# Side-chain replacements in an antibody against a bifunctional NMN adenylyltransferase/Nudix hydrolase

Target, from the bifunctional NMN adenylyltransferase/Nudix hydrolase of Alphaproteobacteria: MNGVSNRPALAALAVTVHDDHVLLVRRRKEPDRGLWGYPGGHVEAGETVAVAAARELAEETGVRAEPLRTLGGIDEIGHHGDGAVKHHYYLVAVQCRYLAGVPQAADDAEEAAWIPVADVLARRIEMSDYVDDLLEQVLASA

Starting Fv (heavy chain H: and light chain L:, each numbered sequentially; target residues carry no prefix): VH: QVQLVQSGAEVKKPGASVKVSCKASGYDFALRSIHWVRQAPGQGLEWMGYILAYGRIKKYNEKFKGKATMTSDTSASTAYMELSSLRSDDTAVYYCARFGRKTYILGYWGQGTTVTVSS VL: DIVMTQSPSTLSASVGDRVTITCKASQSIGNKLAWYQQKPGKAPKLLISDAATLQSGVPSRFSGSGSGTEFTLTISSLQPDDFATYFCQQGRSTSLTFGQGTKLEIK

Folding the sequences together gives this model.
């Protein structure tokens, strides 16, 4: 029982920094179509957010990584024109350590790439909200 | 709380230079760019460029190349903008600013530094 | 660079009026448009991000709309505190550009 129709959906994001680069994917679908953001998706029943982040990363990019810790969550709530809730996601970001693989876009991703950390921090790419905020959290804790 | 506090007003003669400071607090200075924005009296806002200590990145609006020099001191959490060879049309308020949480939107602003160039 | 054209440059209005300010971009910027309010002697204050997202603490009489190349800022019932200069800013490009501003004056 699990998904009552009015419950927020839980999703996990993988934040993977390696050699001053962060692993991002370019969205194929709305919302944020064409914007760079973290690999991620729904947490499945019986799955922890840490496992979901690593699984989604592998599915979308082919990269394997070890989940290390959660960085926190972000409410993502969209409304219809009449003010009714259209969607509600709770996105949990998970810091991951790169293990292996070369990014290749798969599943819902249009592109997958290592992006220089400096380009994200300077906002030199077209990206979703909070991408640099979450990256800062990884870098500040290092 | 993110805060940007700028140095005080300056009065200069043509041909001189001026260095405006912007001291940041409430975040990791090295990980966020500082943008500079100019506003001449009664005029609009003009983006001058940014500096990011991480990766030692600078970008200048072409209009201000050769006029403005941006530097920073990470240990002091302070960004600087130096204007050289001042002319009367360099008279303006100079703001430092930082992006907020929304992409590409300047959400945090310093109080501004008035630079007056008069003969 | 993306040119932002704002109109009108000056607008005279009375308390209680509905006012609309327009901003046009030279190319599509999606919804990456911000509106700022600036009072004399003060730094710009962010009112609206992403074309329509009202910032915390901003009165609900302010609203924004638009996408692509054409955007509007609306004040539904003008208050004395709203007499100021308003700027739009595109947030699509790393080379930021602003509209030239609209000075909203008491009639």

Binding was never measured, and every structure and outcome described here came from computational prediction.

## 1. H:Leu31 and H:Arg101

The binder bearing H:leucine 31 to asparagine and H:arginine 101 to threonine was predicted to engage the target far less tightly than the starting design, the initial reference. H:Leu31 had rested against Leu121, Glu136 and Leu139, while H:Arg101 had touched Tyr130 and paired with Asp133. The mutant could not be placed reliably, perhaps through loss of nonpolar packing, charge pairing or both.

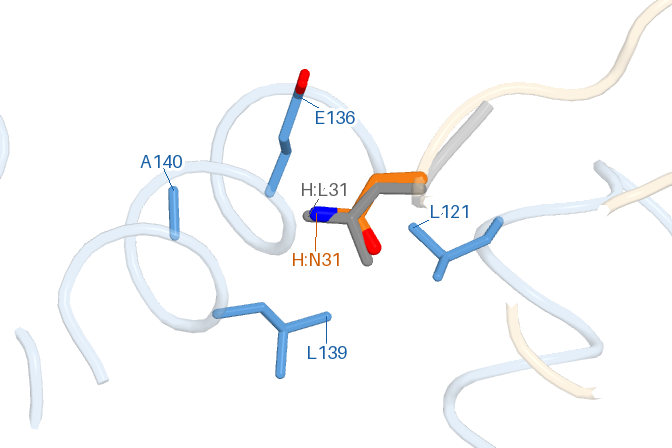
H:leucine 31 to asparagine, overlaid on the reference pose near Leu121, Glu136 and Leu139, with the old side chain gray, the new one orange and target residues blue. These views use one predicted model apiece and draw its polar contacts as dashes; the text counts only contacts that most of the models share.

## 2. L:Lys32 and L:Thr94

With L:lysine 32 to leucine and L:threonine 94 to aspartate in place, the modelled binder greatly underperformed the reference and had no dependable pose. L:Lys32 had only grazed Asp129, and L:Thr94 had lain against Arg124. Both replacements made the light chain more negative, possibly a disadvantage near Glu126 and Asp129.

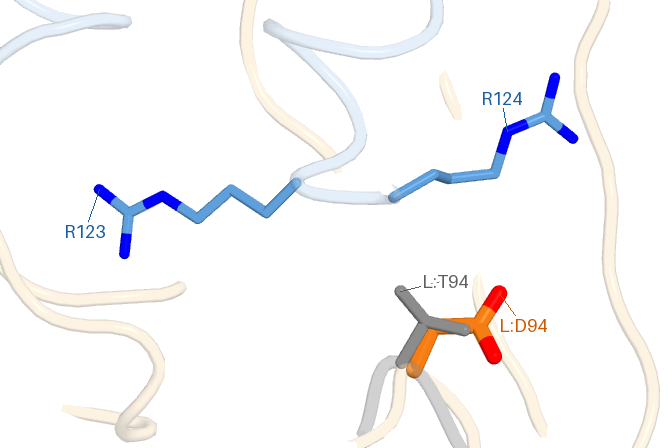
L:threonine 94 to aspartate, overlaid on the reference pose beside Arg123 and Arg124.

## 3. L:Arg92

For the L:arginine 92 to phenylalanine mutant, the predicted strength of binding shrank sharply. The arginine had formed a salt bridge with Glu126, which an uncharged ring cannot supply. This replacement alone left the pose uncertain, suggesting that the charge pair was an important anchor.

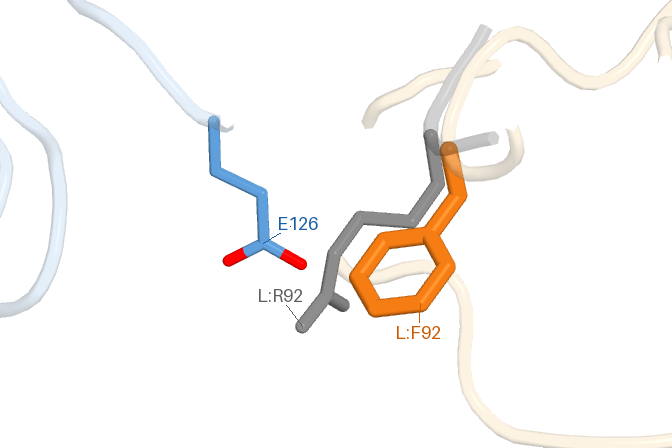
L:arginine 92 to phenylalanine, overlaid on the reference pose beside Glu126.

## 4. H:Ile57, H:Arg101 and H:Thr103

The binder bearing H:isoleucine 57 to glutamine, H:arginine 101 to methionine and H:threonine 103 to arginine was predicted to engage far less tightly than the reference. The original residues had respectively packed against Ala118 and Arg124, paired with Asp133, and hydrogen-bonded to Asp129. No trustworthy pose emerged, and the effects could not be separated.

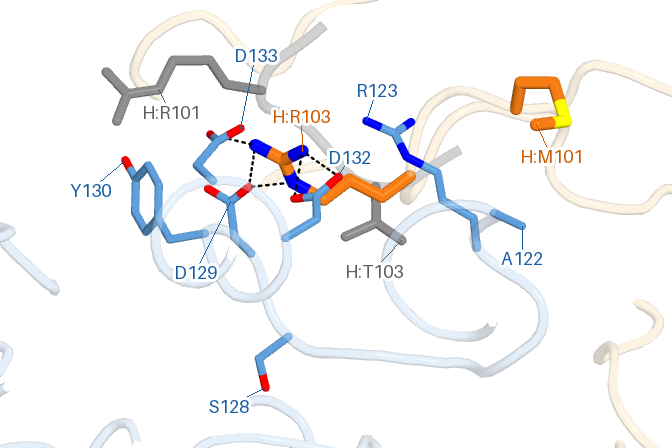
H:threonine 103 to arginine and H:arginine 101 to methionine, with Arg123, Asp129, Tyr130 and Asp133.

## 5. H:Arg101

With H:arginine 101 to asparagine in place, the modelled binder fell far short of the reference, and its placement was unresolved. Asparagine is polar but short and neutral, so it probably could reproduce neither the packing against Tyr130 nor the attraction to Asp133.

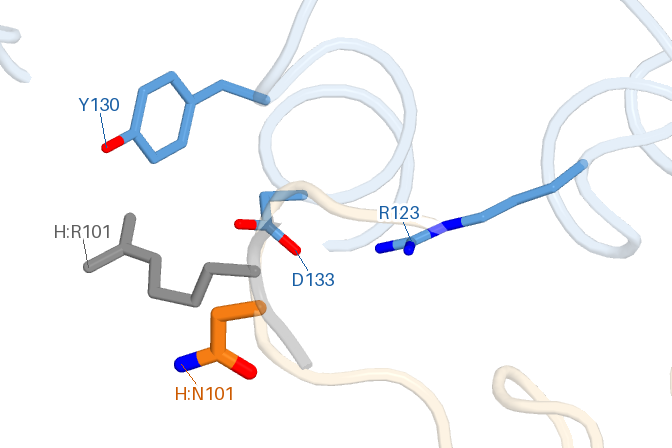
H:arginine 101 to asparagine, overlaid on the reference pose near Arg123, Tyr130 and Asp133.

## 6. H:Gly100 and L:Lys32

For the mutant combining H:glycine 100 to aspartate with L:lysine 32 to arginine, predicted binding weakened greatly, and no clear pose was found. The H:Gly100 backbone had hydrogen-bonded to Arg123, whereas L:Lys32 had scarcely reached Asp129. Adding a side chain to the glycine may have distorted its loop, although the bulkier light-chain arginine could also have contributed.

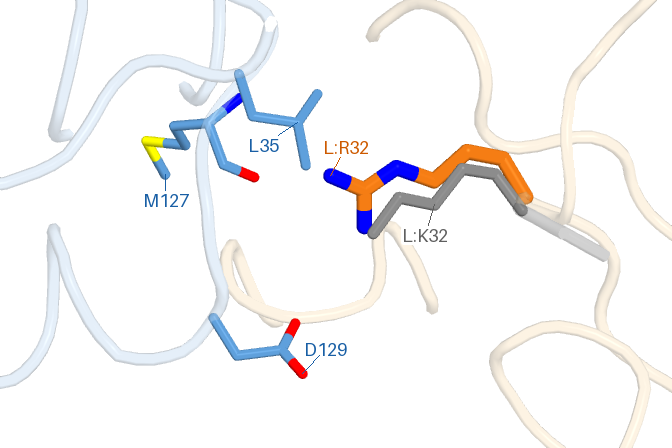
L:lysine 32 to arginine, overlaid on the reference pose near Leu35, Met127 and Asp129.

## 7. H:Leu31

The binder bearing H:leucine 31 to tyrosine was predicted to engage about as tightly as the reference, which was retained. The ring kept Glu136 and Leu139 but lost Leu121, while contacts of H:Thr103 and H:Tyr104 shifted toward Met127 and Ser128. This helical surface apparently accommodated a larger side chain without rewarding it.

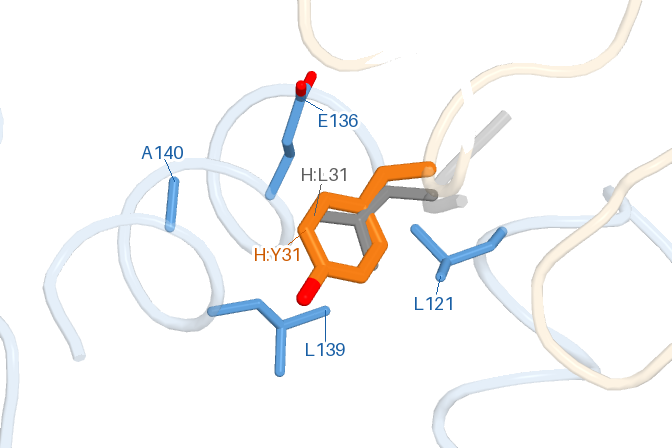
H:leucine 31 to tyrosine, with Leu121, Glu136 and Leu139.

## 8. H:Leu52, H:Arg101 and L:Thr94

With H:leucine 52 to tryptophan, H:arginine 101 to lysine and L:threonine 94 to glutamine in place, the modelled binder greatly underperformed the reference and lacked a credible pose. Tryptophan may have crowded Leu121 and Ala122, where leucine had fitted. Altered geometry toward Asp133 at H:101, or toward Arg124 at L:94, was also a possible cause.

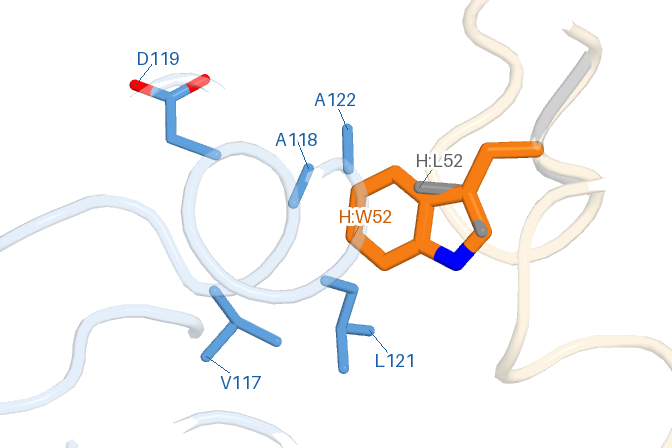
H:leucine 52 to tryptophan, overlaid on the reference pose near Ala118, Leu121 and Ala122.

## 9. H:Leu52

For the H:leucine 52 to alanine mutant, the computed strength of binding fell steeply, and the pose became uncertain. A methyl group presumably could not cover Leu121 and Ala122 as leucine had, implying that burial of this nonpolar patch mattered.

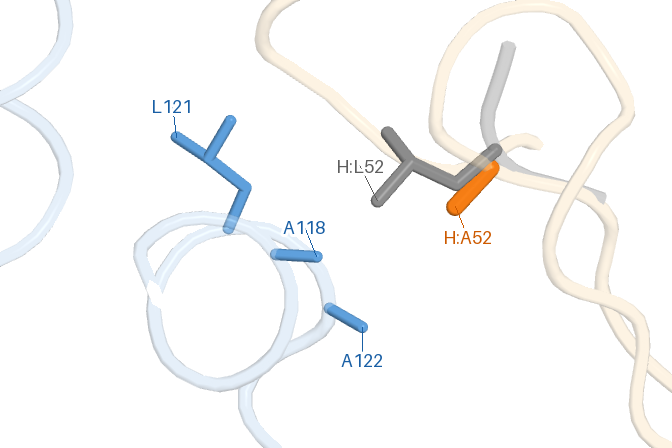
H:leucine 52 to alanine, overlaid on the reference pose near Ala118, Leu121 and Ala122.

## 10. H:Tyr104

The binder bearing H:tyrosine 104 to arginine was predicted to engage far more tightly than the reference, and replaced it. Like tyrosine, arginine lay against Arg123 and hydrogen-bonded to the backbone of Arg123 and Ile125. However, it exchanged a hydrogen bond to the Glu126 backbone for a salt bridge with that side chain. The added charge pairing probably outweighed the loss of the H:Thr103 backbone bond to Asp129.

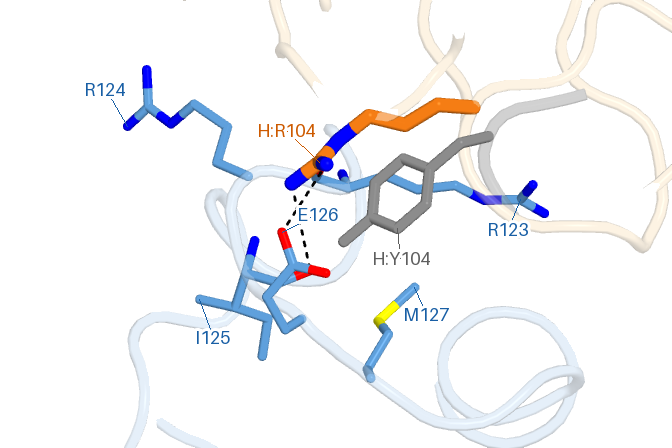
H:tyrosine 104 to arginine, with Arg123, Ile125 and Glu126.

## 11. H:Thr103 and H:Arg104

With H:threonine 103 to isoleucine and H:arginine 104 to glutamine in place, the modelled binder fell far below the new reference. Isoleucine gained packing against Arg123 and Met127 and a backbone hydrogen bond to Asp129. Glutamine held Arg123 but lost the Ile125 bond and Glu126 salt bridge. The result was consistent with a preference for positive charge at H:104, although neither replacement was isolated.

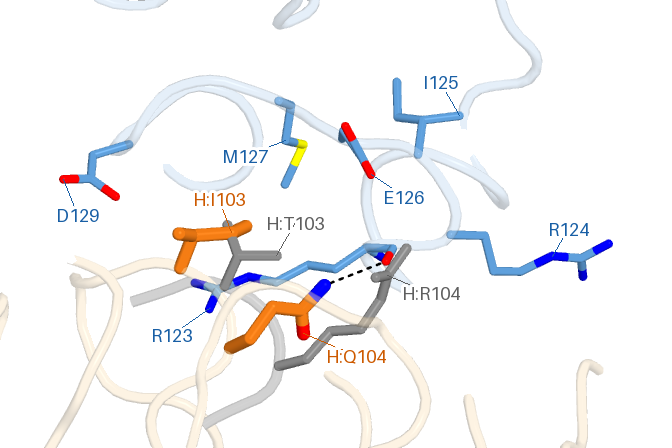
H:arginine 104 to glutamine and H:threonine 103 to isoleucine, with Arg123, Glu126, Met127 and Asp129.

## 12. H:Leu31 and H:Lys102

For the mutant combining H:leucine 31 to isoleucine with H:lysine 102 to histidine, predicted binding strength shrank sharply, leaving no reliable pose. A largely neutral histidine would be unlikely to preserve the Asp129 salt bridge, and isoleucine, branched nearer the backbone, might fit poorly against Leu121 and Leu139. Either could have contributed.

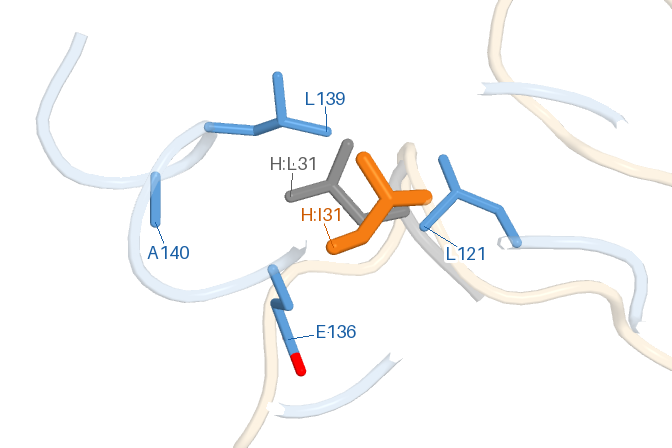
H:leucine 31 to isoleucine, overlaid on the reference pose near Leu121, Glu136 and Leu139.

## 13. H:Asp28

The binder bearing H:aspartate 28 to isoleucine was predicted to engage far less tightly than the reference. Aspartate had only brushed Glu136 and Ala140, whereas isoleucine met Glu76 in a different binding pose. The marginal original contacts did not explain so large a change.

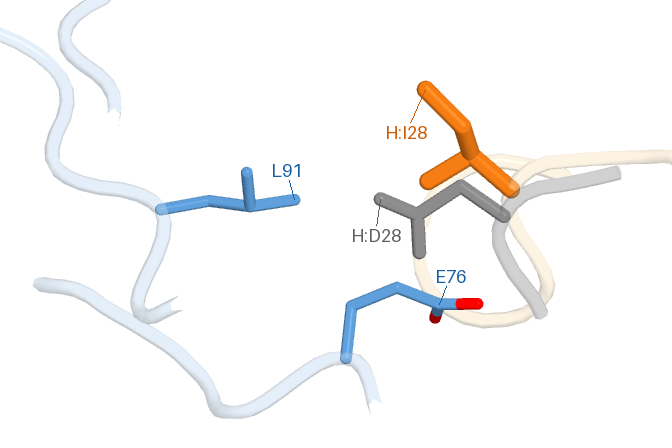
H:aspartate 28 to isoleucine near Glu76 and Leu91, with the reference binder overlaid on the mutant's pose.

## 14. H:Ser33 and H:Thr103

With H:serine 33 to proline and H:threonine 103 to glycine in place, the modelled binder outperformed the reference, and both replacements were carried forward. The old residues had made only glancing contact. Proline now packed against Leu121 and Ala122, and the backbones of H:Gly103 and H:Arg101 bonded to Arg123 in place of the H:Lys102 backbone. H:Tyr54 also reached Leu139. Added nonpolar packing, a more pliable loop or both may have helped.

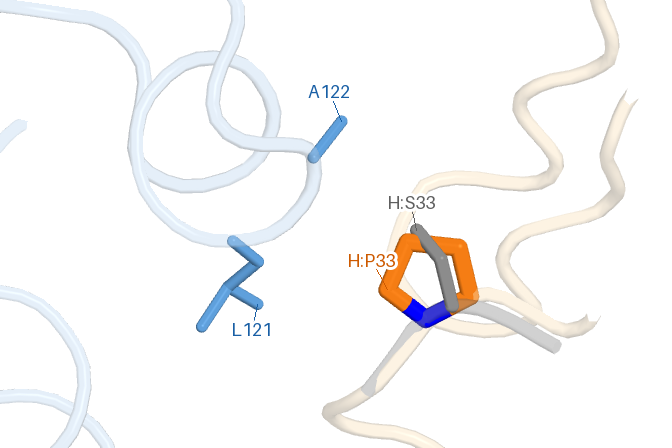
H:serine 33 to proline, with Leu121 and Ala122.

## 15. H:Asp28, H:Arg56 and H:Ile57

For the mutant combining H:aspartate 28 to isoleucine, H:arginine 56 to aspartate and H:isoleucine 57 to leucine, predicted binding strength grew, making it the reference. H:Ile28 lay against Glu136, and H:Leu57 reached Arg124 as well as Ala118. H:56 made no persistent target contact before or after, and H:Pro33 lost Leu121. Since H:Ile28 alone had been harmful earlier, its effect apparently depended on the surrounding sequence.

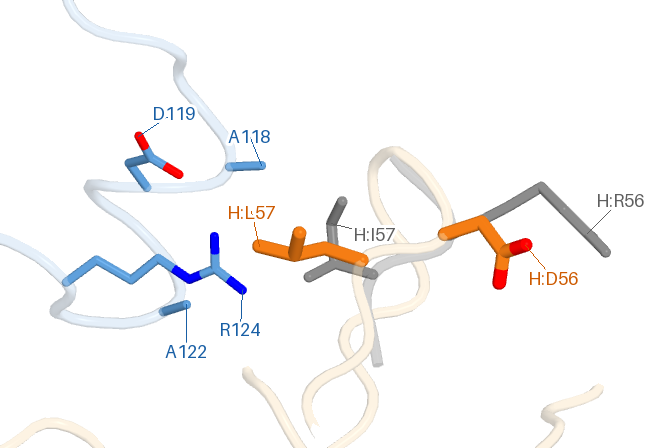
H:isoleucine 57 to leucine and H:arginine 56 to aspartate, with Ala118, Asp119 and Arg124.

## 16. H:Leu31 and H:Gly103

The binder bearing H:leucine 31 to valine and H:glycine 103 to isoleucine was predicted to engage less tightly than the reference. Valine retained leucine's partners. Isoleucine packed against Arg123, but the backbone bonds from H:103 and H:Arg101 to that residue disappeared. Their loss may have outweighed gains elsewhere, including a hydrogen bond from H:Arg101 to Tyr130, though valine could not be excluded as a cause.

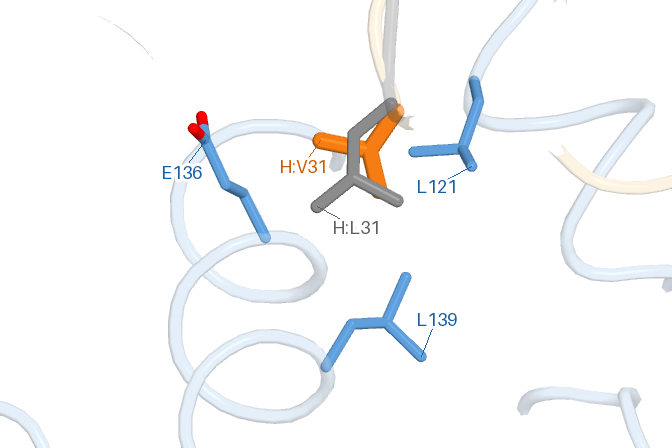
H:leucine 31 to valine, with Leu121, Glu136 and Leu139.

## 17. H:Lys102

With H:lysine 102 to threonine in place, the modelled binder roughly matched the reference, which was kept. Threonine still touched Asp129 but formed no salt bridge, suggesting that this charge pair was dispensable in this background.

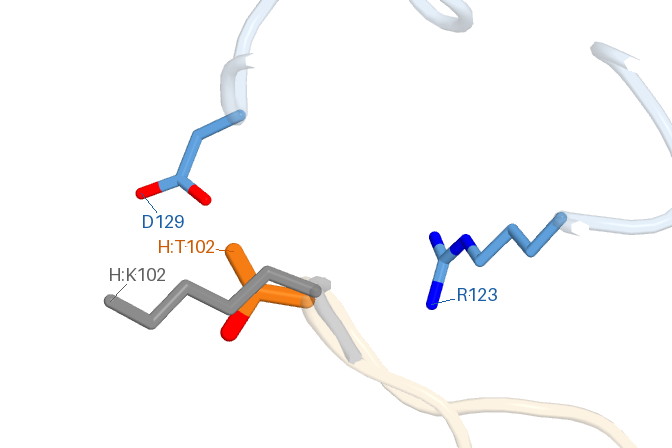
H:lysine 102 to threonine, with Arg123 and Asp129.

## What the predictions favored

Mutant 15 was the best design overall, predicted to bind far better than the start and with a confidently modelled interface. It carried H:Ile28, H:Pro33, H:Asp56, H:Leu57, H:Gly103 and H:Arg104.

Final sequence: VH: QVQLVQSGAEVKKPGASVKVSCKASGYIFALRPIHWVRQAPGQGLEWMGYILAYGDLKKYNEKFKGKATMTSDTSASTAYMELSSLRSDDTAVYYCARFGRKGRILGYWGQGTTVTVSS VL: DIVMTQSPSTLSASVGDRVTITCKASQSIGNKLAWYQQKPGKAPKLLISDAATLQSGVPSRFSGSGSGTEFTLTISSLQPDDFATYFCQQGRSTSLTFGQGTKLEIK

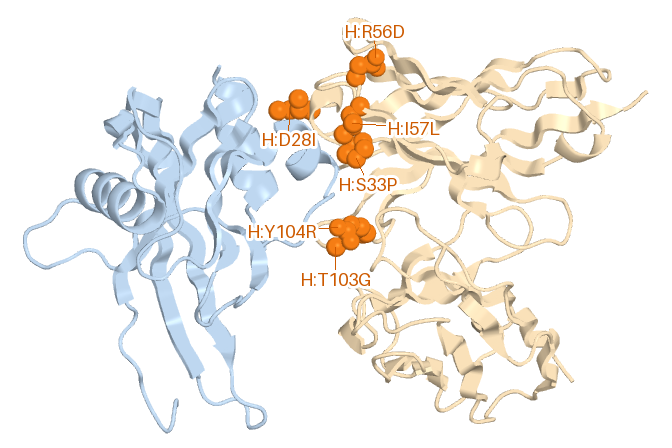
The final complex, with the target pale blue, the binder pale orange and side chains differing from the start as orange spheres.

The predictions favored nonpolar cover over the helical patch of Ala118, Leu121, Ala122 and Leu139. Leucine suited H:52 and leucine or tyrosine suited H:31, alongside the unvaried H:Tyr50 and H:Tyr54. H:Pro33 and H:Leu57 joined this surface, though each was favored only as part of a combination.

At the adjoining target loop, the predictions favored arginines at H:104 and L:92 facing Glu126, and backbone hydrogen bonds to Arg123 from a loop with glycines at H:100 and H:103. H:Arg32, never replaced, paired with Asp132, Asp133 and Glu136. Arginine was also preferred at H:101 in the starting design, although its Asp133 salt bridge was absent from the final model. Charge at H:102 appeared optional.

The clearest changes to avoid were trimming H:Leu52 to alanine, replacing L:Arg92 with phenylalanine or H:Arg101 with asparagine, and introducing H:Ile28 alone. Bulky residues at H:103 also warranted caution, since every combination containing one was predicted to bind more weakly.